# Swapping nanobody side chains against YbaQ

The target is YbaQ, a bacterial protein annotated as a putative helix-turn-helix transcriptional regulator, and the binder is a 115-residue nanobody.

Target sequence: MARLPTHRPPTHPGEILREEFLKPLGMTQRELASRIGVSYPRVNELVQGKRGMTPDTALRLARLFGTTPEFWLQGQLHWDLYHAMHSRKAKAIEKIKPLAVA

Starting nanobody: QVQLQESGGGLVQAGGSLRLSCAVSGISIINYVMYWYRQAPGKQRELVAIIFQNGNAFYADSAKGRFTISRDNTKNTVYLQMDNLKPEDTAVYYCNALTFGGSYWGQGTQVTVSS

Predicted complex (target, then binder):
Amino acid sequence: MARLPTHRPPTHPGEILREEFLKPLGMTQRELASRIGVSYPRVNELVQGKRGMTPDTALRLARLFGTTPEFWLQGQLHWDLYHAMHSRKAKAIEKIKPLAVA
Amino acid sequence: QVQLQESGGGLVQAGGSLRLSCAVSGISIINYVMYWYRQAPGKQRELVAIIFQNGNAFYADSAKGRFTISRDNTKNTVYLQMDNLKPEDTAVYYCNALTFGGSYWGQGTQVTVSS
Repeated sequence: MARLPTHRPPTHPGEILREEFLKPLGMTQRELASRIGVSYPRVNELVQGKRGMTPDTALRLARLFGTTPEFWLQGQLHWDLYHAMHSRKAKAIEKIKPLAVA
Repeated sequence: QVQLQESGGGLVQAGGSLRLSCAVSGISIINYVMYWYRQAPGKQRELVAIIFQNGNAFYADSAKGRFTISRDNTKNTVYLQMDNLKPEDTAVYYCNALTFGGSYWGQGTQVTVSS
């Protein structure tokens, strides 16, 4: 039963791009870079999880593949929220008292 | 709870046709990239077809010209129309909904093509 639980990390958008798009389509990272008009290192760093999914990249991928840009950006959002929630700052965040309702 | 249920498989003679269905509950398929994969005994799972969120389709070389992926958003169902079937198409066929926390998979439906 695959869901987006808080107890395990979501998949990085770069891994989704590599495993669920490039591999099944038989497309190389260099071919992807050429088709979306970005440098090879930009694609490689994204696929390796060293670079985050940005709005510019999400728009380019959505145009190429027929996804929405929101698909990619929601993936990055889930990744970032998960890591923030499990960071050393999490206790400080939990200490913030919710605003009382009058 | 998300569930995918494949159906429509069976035994068919070479040259025949089958239409596979993947009935989905718990999510709306229009919001997901949907895949058909297949796996023959002793072989790795391989891509058959993709339907993207905008409705465009992609087909593996083995499926081009013979198979058609489609969807009915009202019935929340994805289809794979398989024509001119060959013995090498014999496999368990799986549908899959891609997510960033993991993928949802069905149990698969057996397709057997006799010569």

The site on YbaQ combines helical residues (Ile16, Glu20, Phe21, Pro24, Leu25, Phe65, Phe71, Gln74, Gly75 and His78) with loop residues (Pro10, Thr11, Gly66, Thr67 and Thr68). Much of it is nonpolar. Numbering runs sequentially along each chain, with no antibody scheme applied.

All structures and binding effects described here are computed predictions, not experimental measurements. Each trial makes one swap in the nanobody and is compared with the reference, the best design up to that point, beginning with the starting sequence.

## Trial 1: Q53V

Q53V, in CDR2, is predicted to weaken binding, so the starting design remains the reference. The binder's Gln53 lies against target Thr67 and hydrogen-bonds to the backbone of target Thr68. With valine, the model cannot place the nanobody reliably. A short, nonpolar side chain cannot make that bond, which may account for the loss.

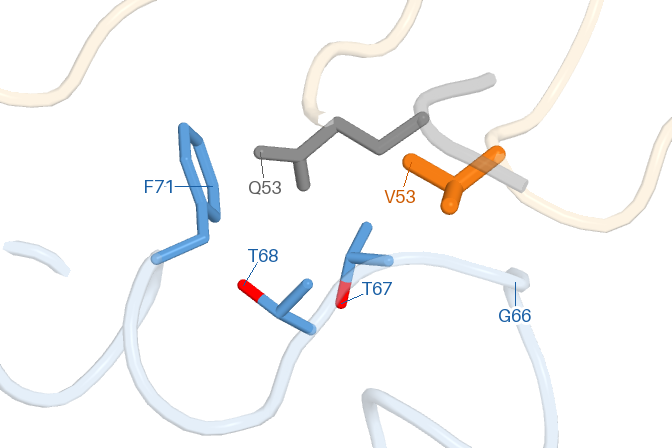
The Q53V swap near target Gly66, Thr67, Thr68 and Phe71, with the old side chain in gray, the new one in orange and target residues in blue. Only one of the repeated predictions is pictured each time, with dashes for its possible hydrogen bonds; the text counts only contacts that most of the models share.

## Trial 2: I50T

With I50T in CDR2, predicted binding is reduced, and the swap is dropped. The binder's Ile50 only grazes target Leu25, yet the threonine variant has no dependable modelled arrangement. Threonine is smaller and carries a hydroxyl, so it is probably a poorer neighbor for leucine.

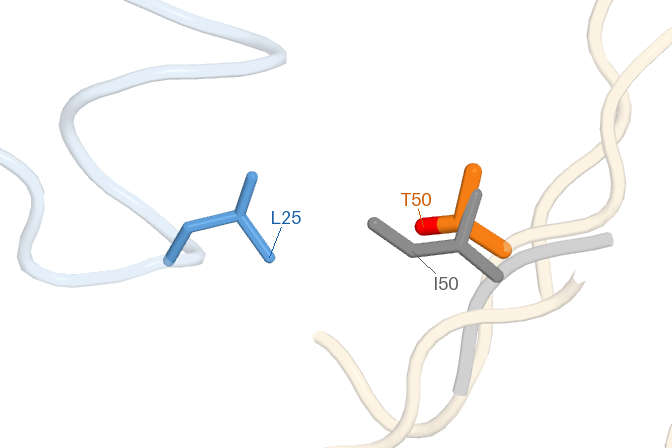
Position 50 in the I50T swap, shown with target Leu25.

## Trial 3: L98V

L98V, in CDR3, gives a much better predicted binder and becomes the reference. The binder's Leu98 touches target Ile16, Glu20, Phe21 and Phe71, whereas valine keeps only Glu20. The nanobody also shifts. Its Phe100 gains contact with target Gln74 and His78, while leaving Pro13 and Ile16 and losing a backbone-to-backbone hydrogen bond with Thr11.

The shorter side chain may let the nanobody settle into a better overall fit. That is an inference, since the contacts alone do not explain so large a gain.

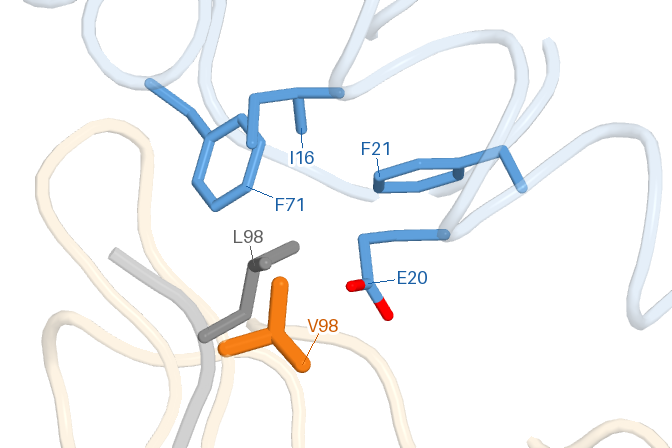
The L98V swap among target Ile16, Glu20, Phe21 and Phe71.

## Trial 4: V33I

Predicted binding is sharply reduced by V33I in CDR1, and valine is kept. The binder's Val33 rests against target Phe21 and Phe71, but isoleucine reaches only Phe71. Elsewhere, binder Ile50 loses target Leu25, and binder Gln53 loses its hydrogen bonds to target Gly66 and Thr68. Binder Phe100 picks up target Pro13, Ile16 and Phe71, evidently without compensating. The space seems so tight that an extra methylene disturbs the neighboring CDR2.

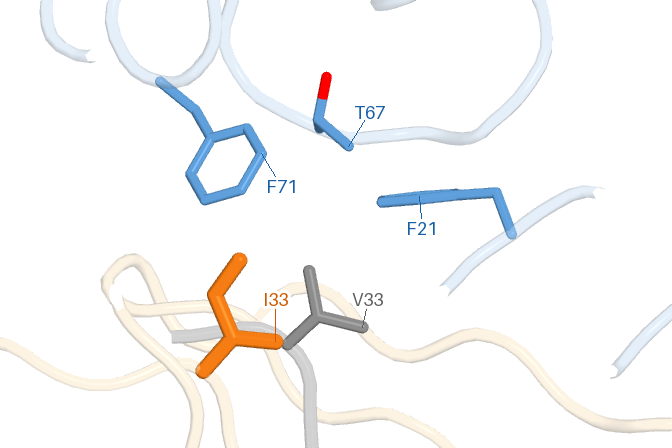
The V33I swap beside target Phe21, Thr67 and Phe71.

## Trial 5: F100P

F100P, in CDR3, leaves predicted binding essentially unchanged and is not adopted. In this reference, the binder's Phe100 lies along target Gln74, Gly75 and His78, while proline touches just Gln74. Either the aromatic contacts are worth little, or proline offsets their loss by restricting the loop's motion.

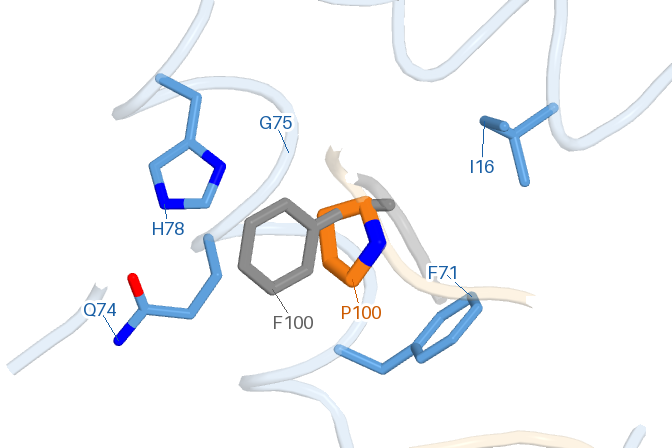
The F100P swap with target Ile16, Phe71, Gln74, Gly75 and His78.

## Trial 6: F52N

F52N, in CDR2, is predicted to weaken binding greatly, and the L98V reference stands. The binder's Phe52 nestles against target Phe21, Phe65 and Gly66. With asparagine, no trustworthy complex emerges. A small polar amide is probably a poor replacement for a broad ring in these aromatic surroundings.

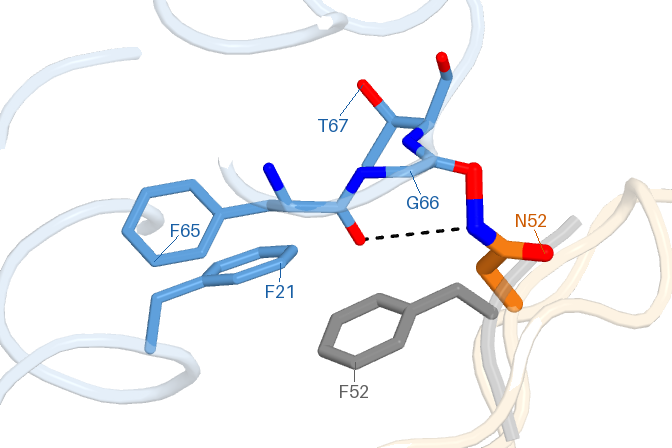
The F52N swap facing target Phe21, Phe65, Gly66 and Thr67.

## Trial 7: F52L

The F52L variant is a far poorer predicted binder and is set aside. Leucine preserves the nonpolar character of the binder's position 52, but the nanobody's placement again becomes uncertain. Taken with the asparagine result, this suggests that hydrophobicity is not enough, and that the patch formed by target Phe21 and Phe65 prefers the size and flat shape of a ring.

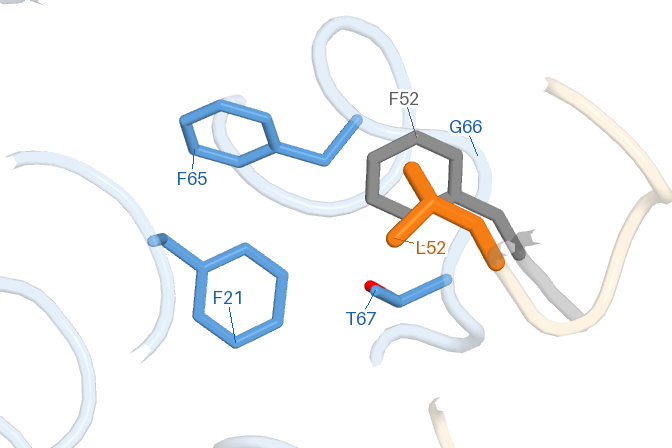
Target Phe21, Phe65, Gly66 and Thr67 around the F52L swap.

## Trial 8: T99G

With T99G in CDR3, predicted binding is improved, and the reference becomes L98V/T99G. The binder's Thr99 makes only glancing contact with target Ile16 and Phe71, and glycine still brushes Phe71. No new contact explains the gain. Glycine permits backbone angles that threonine disfavors, so it may let CDR3 lie more comfortably against the target.

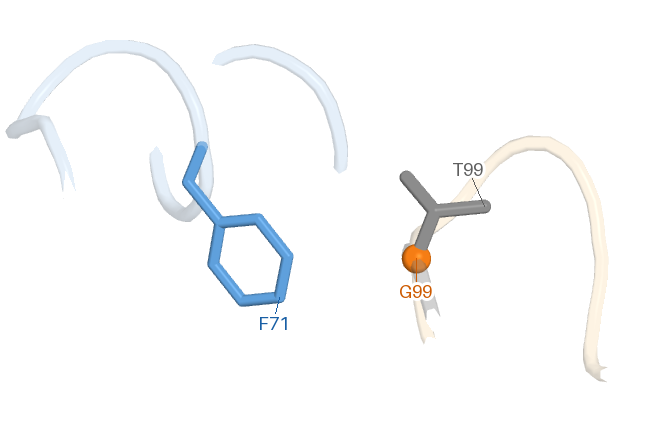
The T99G swap next to target Phe71.

## Trial 9: I50Y

I50Y substantially reduces predicted binding and is not carried forward. In the current reference, the binder's Ile50 sits against target Leu25. With tyrosine, the model finds no convincing way to dock the nanobody. The ring is likely too bulky, and since the smaller threonine also lost ground, this position seems to prefer a medium-sized nonpolar group.

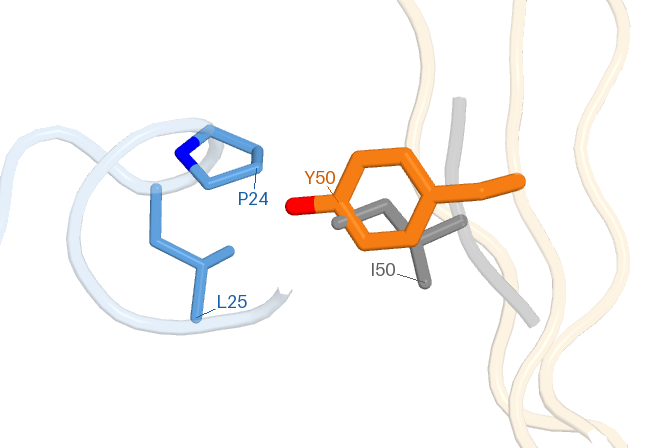
The I50Y swap near target Pro24 and Leu25.

## Trial 10: Y35I

Y35I, in CDR1, makes a much poorer predicted binder, so tyrosine stays. The binder's Tyr35 hydrogen-bonds to the backbone of target Glu20 and leans on both Glu20 and Pro24. Isoleucine retains only a faint touch on Glu20. It has neither the reach nor the hydroxyl of tyrosine, and losing the bond and the packing together plausibly explains the drop.

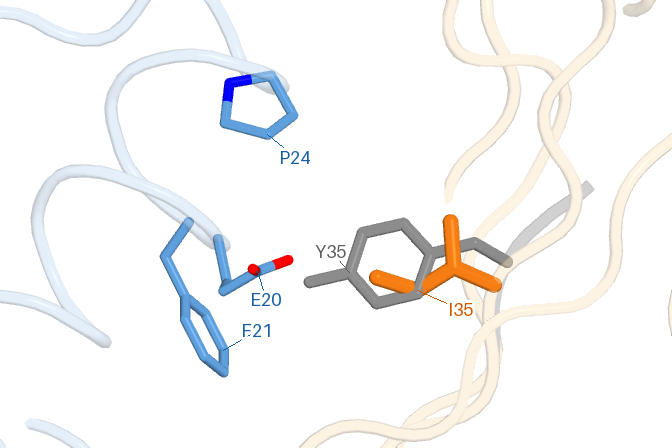
The Y35I swap opposite target Glu20, Phe21 and Pro24.

## Trial 11: V33Y

V33Y is predicted to weaken binding markedly, and the reference is retained. The binder's Val33 contacts target Phe71 here, while the tyrosine variant cannot be positioned with confidence. Aromatic neighbors might seem to invite another ring, but the result agrees with the isoleucine trial in suggesting little room beyond valine.

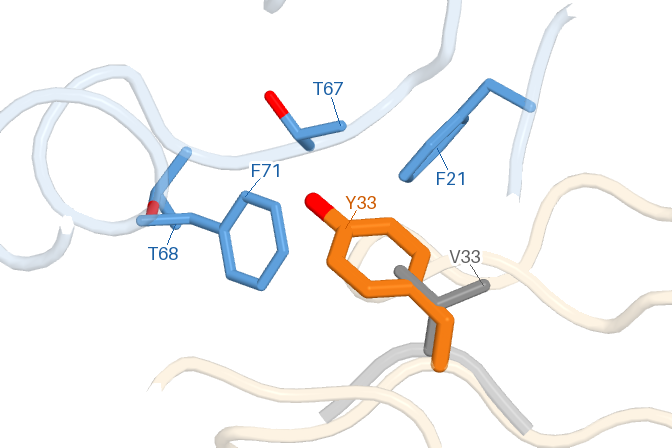
The V33Y swap with target Phe21, Thr67, Thr68 and Phe71.

## Trial 12: N54R

Predicted binding is about the same with N54R in CDR2, and the reference keeps asparagine. Both side-chain variants sit against target Gly66 and form a backbone-to-backbone hydrogen bond with it. Binder Asn56 gains a hydrogen bond to the backbone of target Phe65, with no clear benefit. Position 54 appears to work mainly through its main chain, which would explain its tolerance of a longer, charged residue.

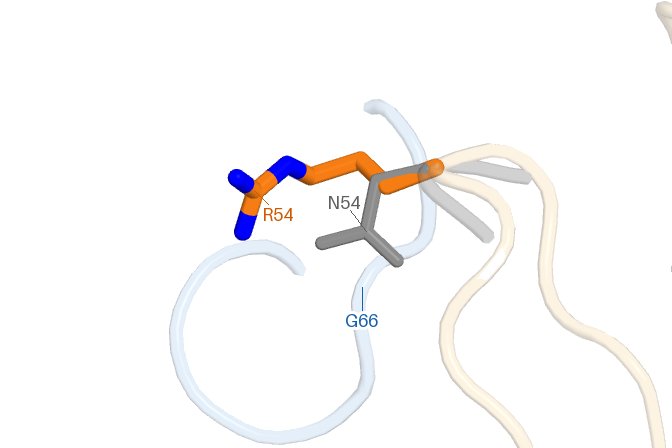
The N54R swap alongside target Gly66.

## Trial 13: F58L

With F58L in CDR2, predicted binding is greatly reduced, and the swap is discarded. The binder's Phe58 presses against target Leu25, which leucine can hardly reach. As at position 52, a smaller aliphatic group seems unable to cover the surface that a ring does.

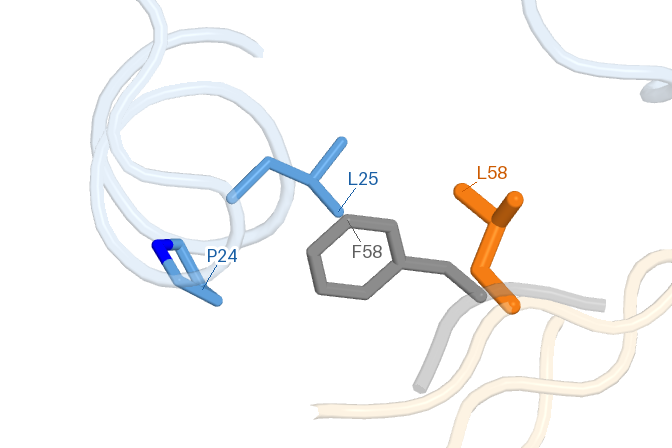
The F58L swap close to target Pro24 and Leu25.

## Trial 14: I50V

I50V yields a poorer predicted binder, leaving L98V/T99G as the reference. Trimming the binder's Ile50 to valine makes its contact with target Leu25 marginal, and binder Gln53 also loses touch with target Phe71. Valine is nonpolar like isoleucine, so size probably matters in its own right. Valine and threonine appear too short here, and tyrosine too large.

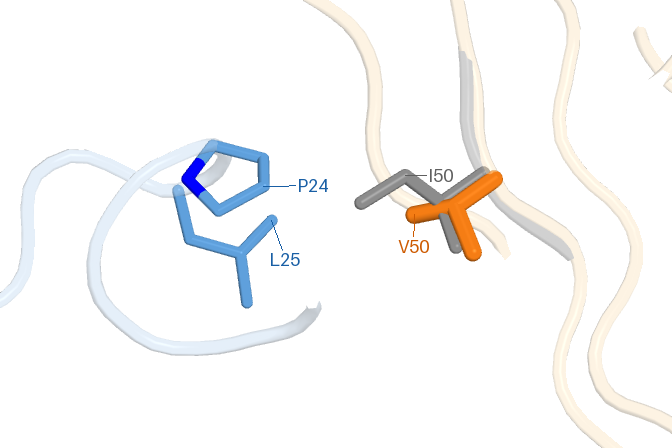
Target Pro24 and Leu25 beside the I50V swap.

## Trial 15: Y35R

Y35R is predicted to weaken binding and is not kept. Arginine at the binder's position 35 preserves the hydrogen bond to the backbone of target Glu20 and adds a salt bridge with that residue. However, it gives up tyrosine's packing against Glu20 and Pro24. The loss is milder than with isoleucine, suggesting that the polar interactions help but do not replace the ring.

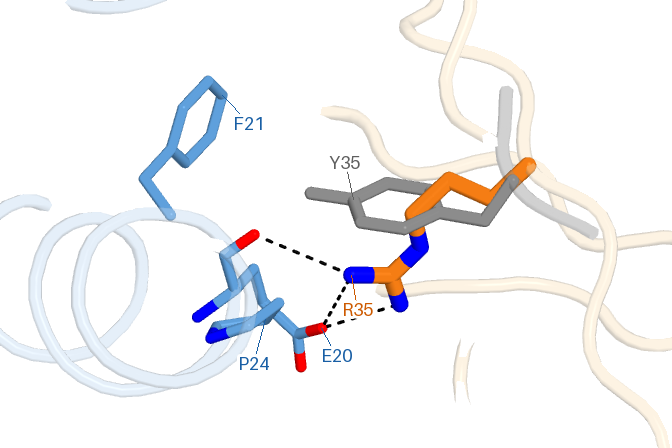
The Y35R swap facing target Glu20, Phe21 and Pro24.

## Trial 16: F100P

F100P, now made on L98V/T99G, improves predicted binding and joins the reference. In this background, the binder's Phe100 touches target Pro13, Ile16, Phe71, Trp72 and Gly75. Proline occupies a smaller patch on Phe71 and Gln74, so broader contact does not explain the gain.

The same swap was neutral in trial 5, and the only sequence difference between the two backgrounds is Gly99. A flexible glycine followed by a rigid proline may allow a CDR3 turn that suits this surface. A neutral swap can therefore be worth retesting once its neighbor changes.

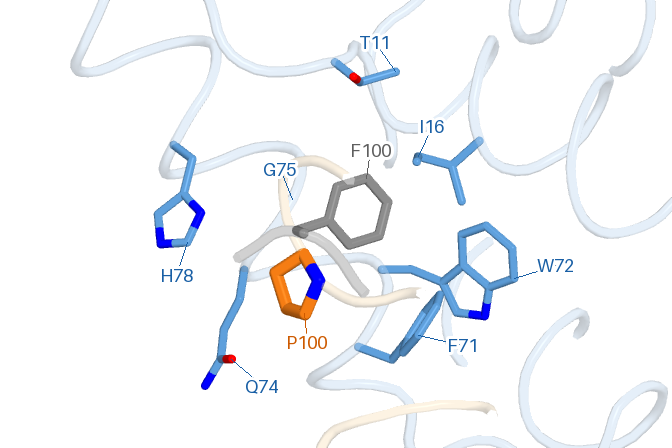
The F100P swap among target Thr11, Ile16, Phe71, Trp72, Gln74, Gly75 and His78.

## Trial 17: V33Y

V33Y, now made on L98V/T99G/F100P, reduces predicted binding severely, and valine stays. The binder's Val33 fits against target Phe21 and Phe71, whereas tyrosine again leaves the complex without a reliable arrangement. The change in CDR3 has apparently opened no extra room at this position.

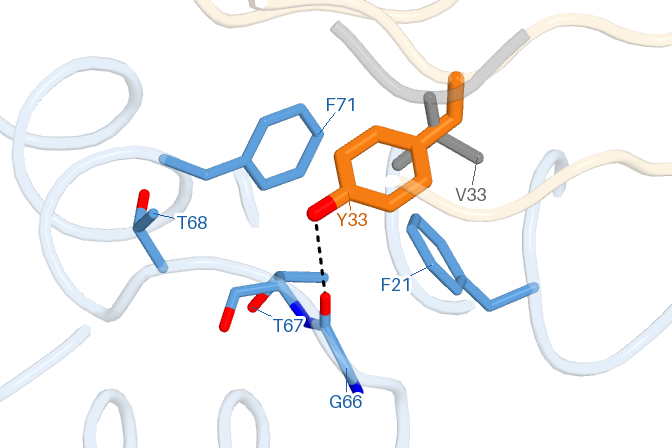
The V33Y swap near target Phe21, Gly66, Thr67, Thr68 and Phe71.

## The resulting design

The best design overall is L98V/T99G/F100P, a far better predicted binder than the starting nanobody, with a confidently modelled interface.

Final sequence: QVQLQESGGGLVQAGGSLRLSCAVSGISIINYVMYWYRQAPGKQRELVAIIFQNGNAFYADSAKGRFTISRDNTKNTVYLQMDNLKPEDTAVYYCNAVGPGGSYWGQGTQVTVSS

All its swaps lie in CDR3. The binder's Val98 contacts target Ile16 and Glu20, and its Pro100 rests on target Phe71 and Gln74. The backbone of binder Gly101 now hydrogen-bonds with target Thr11, a role that Phe100 filled at the start.

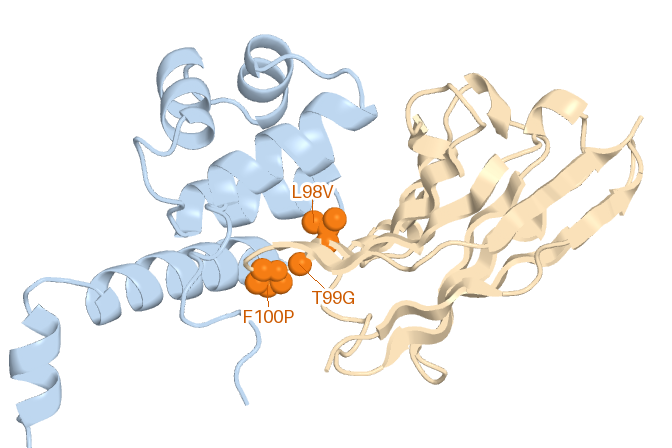
The whole final complex, with the target in pale blue, the binder in pale orange and the side chains that differ from the start as orange spheres.

## What YbaQ wants from a binder

The predictions favor closely fitted nonpolar side chains over the target's hydrophobic surface. That means phenylalanine at binder position 52 against target Phe21 and Phe65, and a compact valine at 33 against target Phe21 and Phe71. Target Leu25 is best met by isoleucine at 50 and phenylalanine at 58. Framework Leu47 covers target Pro24, though it was never varied.

For polar contacts, the predictions favor groups that reach the target's backbone: binder Tyr35 to target Glu20, and binder Gln53 to target Gly66 and Thr68. Binder position 54 bonds through its own backbone and accepts either asparagine or arginine. In CDR3, the preferred stretch is the compact Val98, Gly99 and Pro100, with proline helping only once glycine is in place.

The predictions argue against enlarging binder position 33, shrinking or enlarging position 50, replacing the rings at 35, 52 or 58, and removing the polar side chain at 53. Extra contacts are no guarantee of better predicted binding here, even when they include a salt bridge, and fit appears to matter more.